The target is a carrier domain-containing protein from Sphingomonas.

Target sequence: MSELPELLRSVWVRVAADVEPPLDPEVHDDLNVIDQVDSFTIVNLLLETEAAIEQETGTYVTLADETIFDTAKSPLRRWADWVAYVEARRG

Starting nanobody, numbered sequentially along its chain: QVQLVESGGGVVQTGDSLMLSCTVSGHISNRYMVGWFRQTPRKQREFVAAIFWGSNVPIYGNSVKGRFTVSRDNAKNMVYLRMNSLKPEDTAVYFCAVLARGGISVGSEESYAYWGQGTQVTVSS

Here is the predicted structure of the unmutated complex.
Amino acid sequence: MSELPELLRSVWVRVAADVEPPLDPEVHDDLNVIDQVDSFTIVNLLLETEAAIEQETGTYVTLADETIFDTAKSPLRRWADWVAYVEARRG
Amino acid sequence: QVQLVESGGGVVQTGDSLMLSCTVSGHISNRYMVGWFRQTPRKQREFVAAIFWGSNVPIYGNSVKGRFTVSRDNAKNMVYLRMNSLKPEDTAVYFCAVLARGGISVGSEESYAYWGQGTQVTVSS
Repeated sequence: MSELPELLRSVWVRVAADVEPPLDPEVHDDLNVIDQVDSFTIVNLLLETEAAIEQETGTYVTLADETIFDTAKSPLRRWADWVAYVEARRG
Repeated sequence: QVQLVESGGGVVQTGDSLMLSCTVSGHISNRYMVGWFRQTPRKQREFVAAIFWGSNVPIYGNSVKGRFTVSRDNAKNMVYLRMNSLKPEDTAVYFCAVLARGGISVGSEESYAYWGQGTQVTVSS
């Protein structure tokens, strides 16, 4: 089992590579995802993350929420907040 | 399993509006998305729009953003696609589909497990 921060990093690496032009795959606590990508990419990030968690834990976790798409309040404004958001929902 | 039936297609003029419906039969959980794709005779299916079944978060393809609205009515097991400002290039067979458990790309038809039969939309110039 991967620890959650590493699982989330691996998802970001794949998503960042698929954006045109590709984004920097390096993560740090202040990484702002929400301002670098469109809503389509955010949905793919959510789906890949949910799938990865289910594959590793056997348990489905719903991450999608209207708050994620709120540019002012989204946990995707800071990578550290994204990790905390997912951790709180994974349990 | 899940069955999907589209309705509401037809022939309209450029600039018109049309609403498509997708009736979903069977059990659908909150972890699914329902998507709309369209296909012209010589092309792969193109992603149009999708909505999270549980959280009511809509997503749109670039070619339809601002013109189309996807919505759902869970009590009636329905998903709708409202198409405004229609153009001849919107002419296609429209399909609704369910993104299956473990699907990882909302825009990729391979991620969808259950498909309807399609409904034709024709936009005359």

All structures and outcomes here are computed predictions, and experiments might show different effects on binding.

## Variant 1: V57K, G103M, S105W

Combining V57K in CDR2 with G103M and S105W in CDR3 gives a variant that ranks worse than the starting design, which remains the current lead. Binder V57 originally rests against target F69, while G103 and S105 graze target L47. The variant has no reliable pose. A charge beside an aromatic ring or added bulk in CDR3 could be responsible.

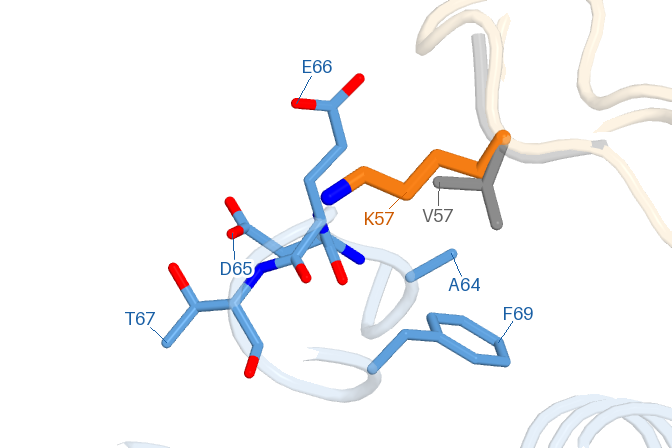
V57K is laid onto the earlier pose near target D65, E66 and F69, with the old side chain gray, the new one orange and target residues blue. Dashes in these pictures mark polar contacts in a single prediction; a bond that most other predictions lack is treated as absent in the text.

## Variant 2: M33R, L99W

M33R in CDR1 and L99W in CDR3 together reduce predicted binding. In the current lead, both binder residues lie against target L47, and M33 also meets target V43. The variant cannot be placed with confidence. This hydrophobic helix face may have trouble accommodating a charged arginine, a large indole ring, or both.

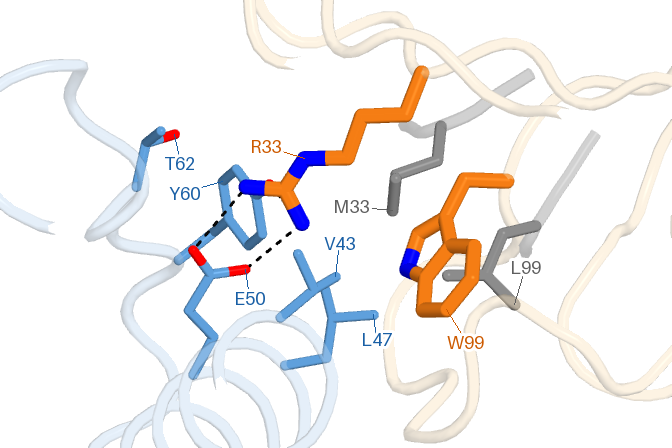
M33R and L99W are shown with target V43, L47, E50 and Y60.

## Variant 3: I59Y, G107L

Pairing I59Y in CDR2 with G107L in CDR3 is expected to hurt. Binder I59 sits among target S39, F40, V43 and F69, and G107 just reaches target F40. Both replacements are larger, so crowding around F40 is plausible, although the new pose is too uncertain to show it.

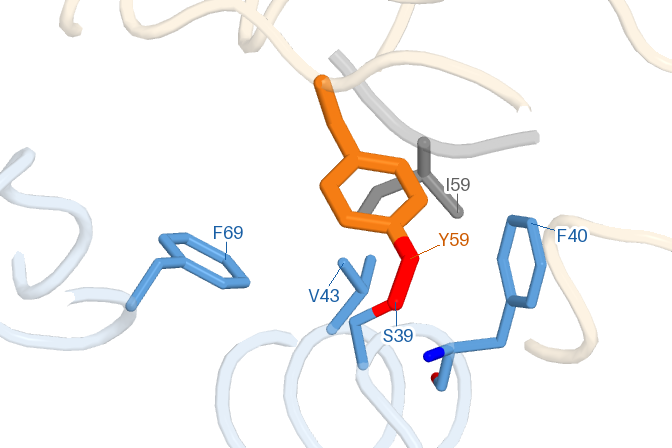
I59Y is shown with target S39, F40, V43 and F69.

## Variant 4: Y32N, S55N

With Y32N in CDR1 and S55N in CDR2, predicted binding is improved, and both substitutions enter the current lead. Binder position 32 has no lasting target contact before or after. At position 55, serine brushes target A64, and the longer asparagine also brushes D65. Such faint contacts do not clearly explain the gain.

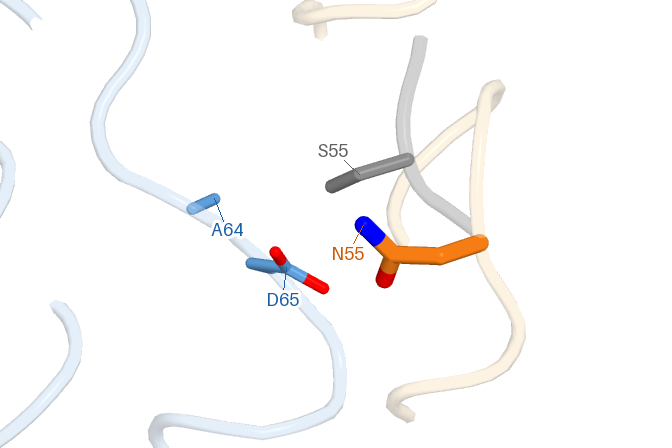
S55N appears beside target A64 and D65.

## Variant 5: L99I, G103D

The CDR3 substitutions L99I and G103D make predicted binding far weaker. Binder L99 leans on target L47, which G103 touches lightly, and no dependable pose emerges once they change. Isoleucine branches closer to the backbone than leucine and may fit less well. Aspartate removes glycine's flexibility and could bring a charge against the nonpolar L47.

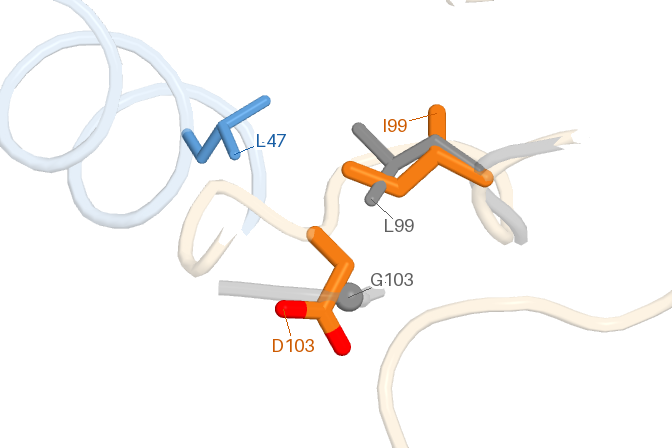
G103D and L99I are laid onto the earlier pose beside target L47.

## Variant 6: I59Y, S105Q

I59Y in CDR2 with S105Q in CDR3 ranks far worse than the current lead. Binder I59 fits against target S39, F40 and V43, while S105 skims target N44 and L47. The variant's placement is uncertain, as it is for variant 3. Their shared tyrosine may be too large for position 59, although it is never tested alone.

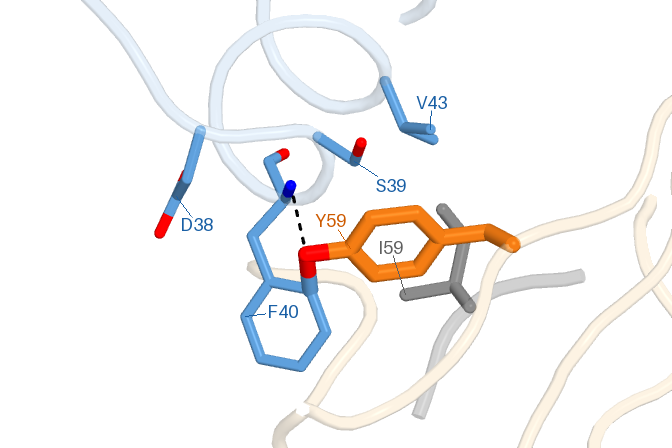
I59Y appears with target D38, S39, F40 and V43.

## Variant 7: R101E, I104T, V106I

Changing CDR3 through R101E, I104T and V106I is predicted to be harmful. The binder adopts a different pose. Its position 101 loses a salt bridge to target E54 and contact with Y60, and position 104 leaves target E48 for faint contacts elsewhere. Position 106 gives up target F40, V43 and a backbone hydrogen bond to N44, meeting F69 instead. Repulsion between the new glutamate and target E54 may encourage the move.

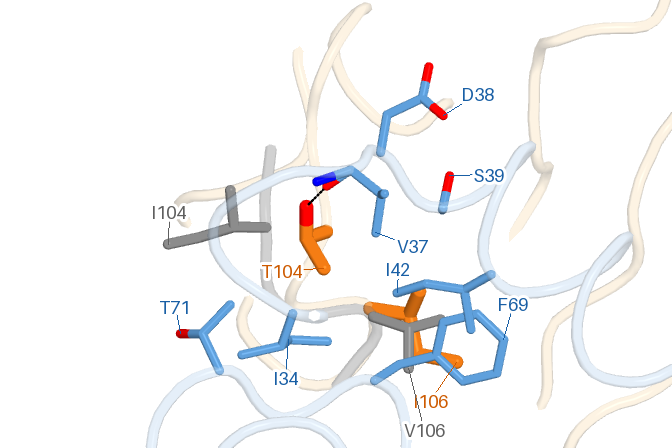
I104T and V106I are shown near target I34, I42 and F69, with the old binder laid onto the new pose.

## Variant 8: M33L, G107V

Predicted binding is reduced by M33L in CDR1 together with G107V in CDR3. Binder position 33 trades a glancing contact with target V43 for one with L47, and V107 meets target F40 more fully than glycine does. However, the pose shifts and binder I59 loses target S39. The local gain may come at the expense of the overall fit.

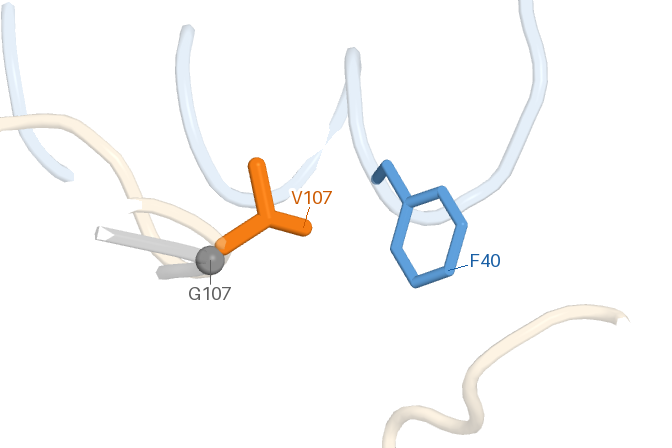
G107V is shown next to target F40.

## Variant 9: I104T, S105K

I104T and S105K, neighbors in CDR3, are together expected to help, and both are carried forward. Binder T104 keeps isoleucine's contact with target E48 while offering a more polar partner. K105 retains light contacts with target N44 and L47 and just reaches D18, so its positive charge may suit this acidic neighborhood. Binder M33 and F52 also settle against target L47.

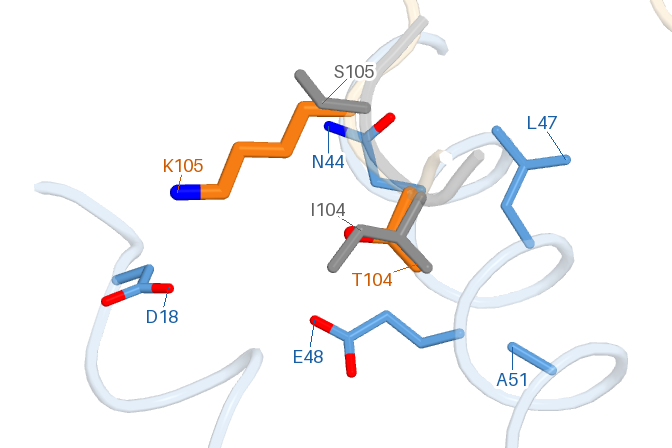
I104T and S105K are shown with target D18, N44, L47 and E48.

## Variant 10: M33I, N55S

M33I in CDR1 with the reversion N55S in CDR2 ranks worse. Binder I33 keeps target L47 but loses V43, perhaps because it lacks methionine's flexible reach. S55 loses asparagine's slight contacts with target T62 and A64. Elsewhere, binder F52 comes away from target L47 and binder I59 from target S39, suggesting a generally looser fit.

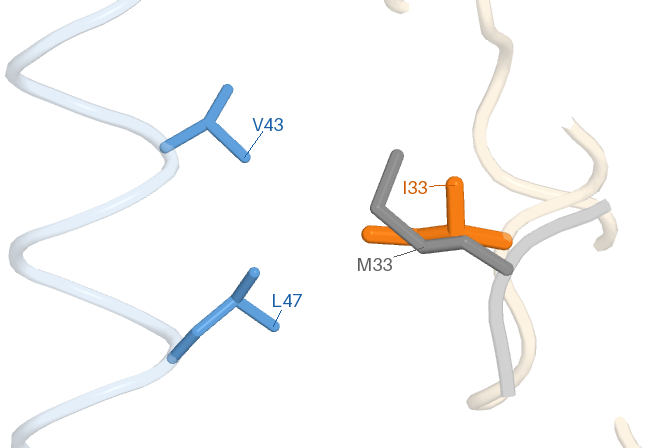
M33I appears with target V43 and L47.

## Variant 11: F52Y, L99V, T104L

Together, F52Y in CDR2 and L99V and T104L in CDR3 greatly reduce predicted binding. Binder Y52 keeps target A64 but loses V43 and L47. The shorter V99 no longer reaches target L47, and binder M33 loses it too, while L104 preserves the contact with target E48. Uncovering the hydrophobic helix face is a likely cause, but no single substitution can be blamed.

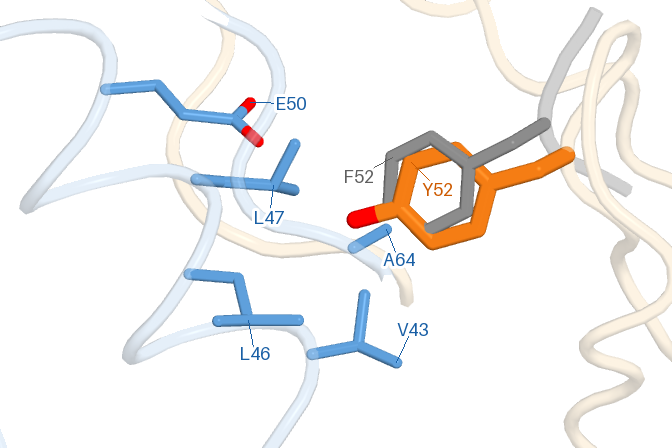
F52Y is shown with target V43, L46, L47 and A64.

## Variant 12: V106I, G107D

Predicted binding is weaker with V106I and G107D in CDR3. Binder I106 keeps valine's contacts with target F40 and V43 and its backbone hydrogen bond to N44, and D107 rests more firmly on target F40 than glycine does. The losses lie elsewhere, as binder M33 and F52 both part from target L47. Added bulk in CDR3 may disturb how the other loops sit.

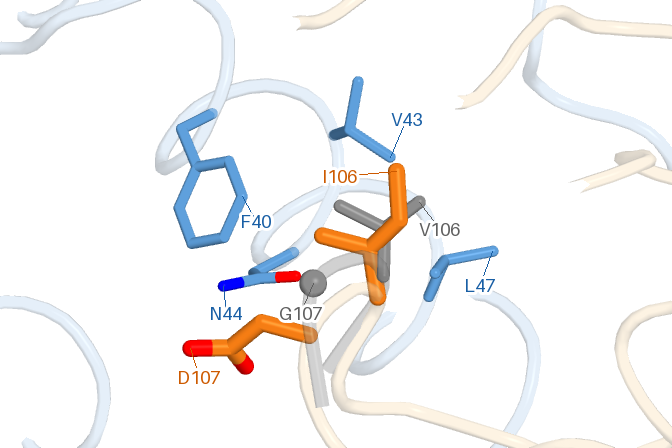
V106I and G107D appear with target F40, V43, N44 and L47.

## Variant 13: R101P, G107D

The CDR3 pair R101P and G107D is predicted to be harmful. Proline removes the binder's salt bridge to target E54, supplies no steady contact in return and may constrain the loop. Binder D107 again lies against target F40. Since it also occurs in variant 12, the aspartate may share responsibility.

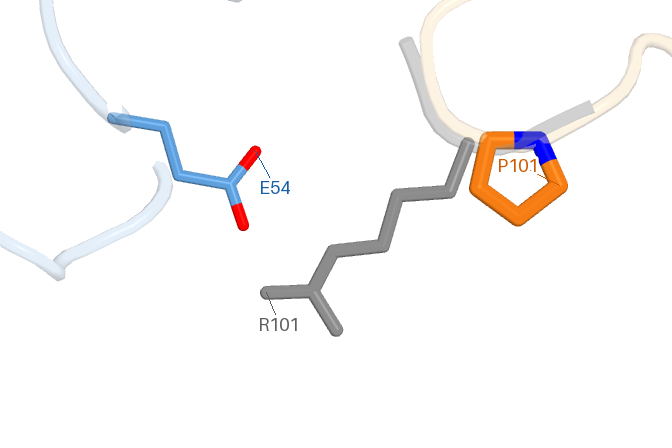
R101P is shown with target E54.

## Variant 14: N55W, I59V, R101I

A variant carrying N55W and I59V in CDR2 and R101I in CDR3 ranks better and becomes the current lead. Where binder N55 only grazes target T62 and A64, tryptophan spreads across A64, D65 and E66. The smaller V59 keeps target S39 and F40 but releases V43. I101 exchanges the salt bridge to target E54 for contact with the aromatic Y60.

Elsewhere, binder R31 gains a hydrogen bond to target Y60, binder F52 meets target F69, and binder K65 forms a salt bridge with target D38. The gains apparently outweigh the losses, which include the contacts of binder M33 and F52 with target L47.

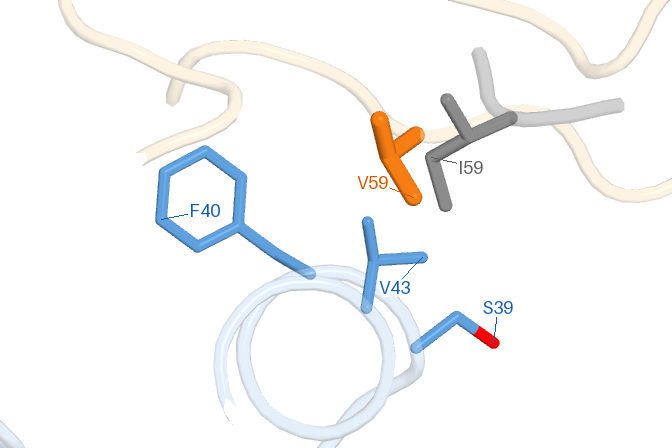
I59V is shown with target S39, F40 and V43.

## Variant 15: F52N, P58I

F52N and P58I in CDR2 are expected to hurt considerably. Binder F52 covers target V43 and F69, whereas the small, polar asparagine holds no steady contact. I58 loses proline's light touch on target S39 and may alter the loop's shape. Binder V59 gains target V43, but binder R31 loses its hydrogen bonds to target Y60 and T62. The missing aromatic ring plausibly accounts for much of the decline.

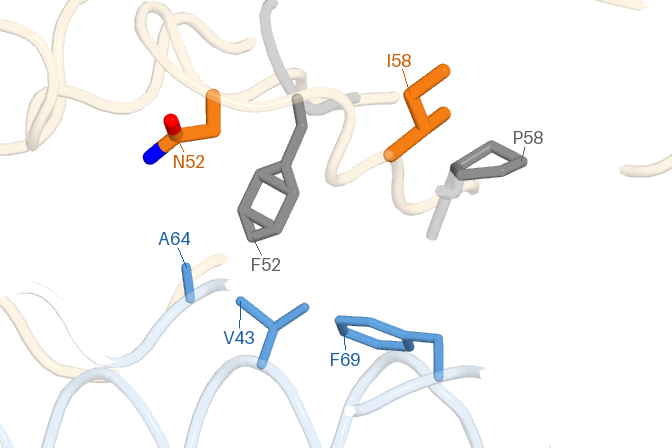
F52N and P58I appear with target V43, A64 and F69.

## Variant 16: W55S, V106I

With W55S in CDR2 and V106I in CDR3, predicted binding is far weaker. Binder S55 retains target A64 but cannot span D65 and E66. I106 still meets target F40 and V43, though without the backbone hydrogen bond to N44. Binder R31 trades target Y60 and T62 for a salt bridge with E54. New contacts from binder N30 to target Y60 and binder F52 to target L46 seem insufficient to compensate.

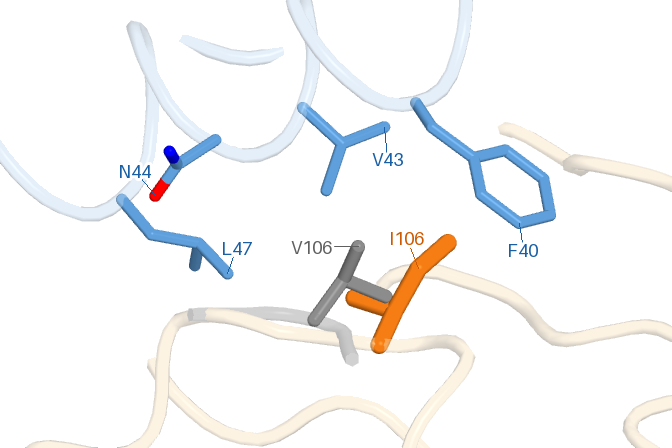
V106I is shown with target F40, V43, N44 and L47.

## Variant 17: F52Y, G107E

F52Y in CDR2 with G107E in CDR3 improves predicted binding, and both join the current lead. Binder Y52 keeps target V43 and F69 and adds A64. E107 lies along target F40, which glycine only skims, and hydrogen bonds to N44, although binder K65 loses its salt bridge to target D38.

Glutamate's extra methylene may allow the hydrogen bond that aspartate lacks in variants 12 and 13. F52Y also occurs in variant 11, so that poor result may reflect the accompanying substitutions or the different lead.

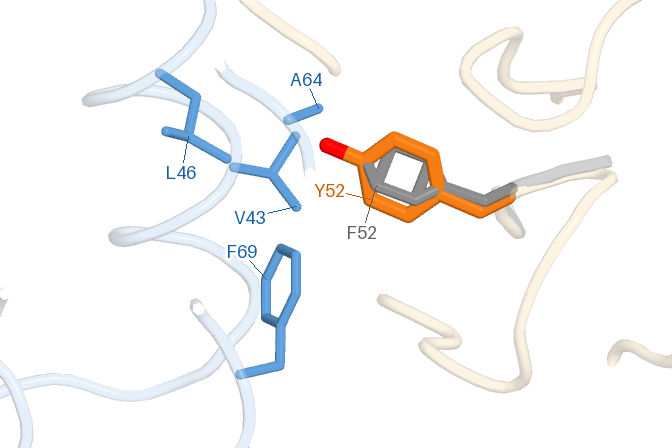
F52Y appears with target V43, L46, A64 and F69.

## Variant 18: W55S, L99D

Combining W55S in CDR2 with L99D in CDR3 is predicted to be very harmful. The binder's broad tryptophan contact shrinks to a light touch on target A64 and D65, and the short, charged D99 loses target L47. Binder T104 regains target E48, while binder V59 loses target S39. Both substitutions remove nonpolar surface from the interface, so either could explain the result.

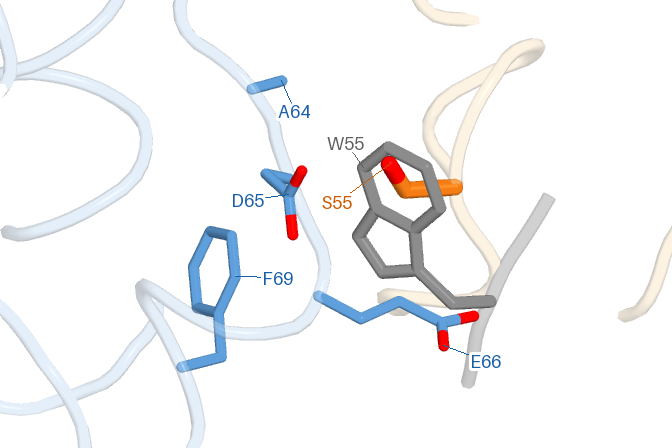
W55S is shown with target A64, D65, E66 and F69.

## The final design

Variant 17 is the best overall and ranks far better than the starting nanobody, with a confidently predicted interface. Relative to the start, it carries Y32N, F52Y, S55W, I59V, R101I, I104T, S105K and G107E.

Final sequence: QVQLVESGGGVVQTGDSLMLSCTVSGHISNRNMVGWFRQTPRKQREFVAAIYWGWNVPVYGNSVKGRFTVSRDNAKNMVYLRMNSLKPEDTAVYFCAVLAIGGTKVESEESYAYWGQGTQVTVSS

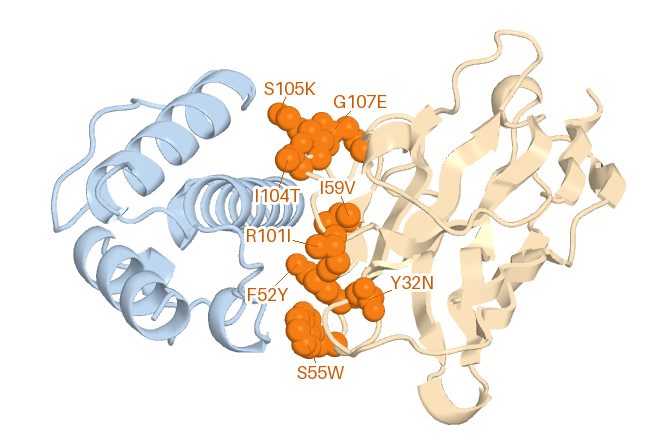
The final complex shows the target in pale blue and the binder in pale orange, with side chains that differ from the start as orange spheres.

## What the predictions favor

Because every variant combines substitutions, preferences at single positions are inferences. The predictions chiefly favor well-fitted nonpolar cover for the target helix bearing F40, V43 and L47. Binder M33, framework F47, V59, L99 and V106 supply it, with V106 also making a backbone hydrogen bond to target N44. In CDR2, they favor an aromatic ring at 52 spanning target V43, A64 and F69, valine at 57 against target F69, and a broad tryptophan at 55 over target A64 to E66.

Around this core, binder R31 meets target T62, and binder I101 meets target Y60, so the original salt bridge to E54 appears replaceable. Charges are favored where they find partners: binder K105 forms salt bridges with target D18 and E48 in the final design, and binder E107 hydrogen bonds to target N44.

The predictions argue against charges at binder positions 33, 57 and 99, small polar residues at 52 or 55, tyrosine at 59, glutamate or proline at 101, and aspartate at 103 or 107. Even conservative changes to the core deserve caution, since M33L, M33I, L99I, L99V and V106I appear only in variants with weaker predicted binding.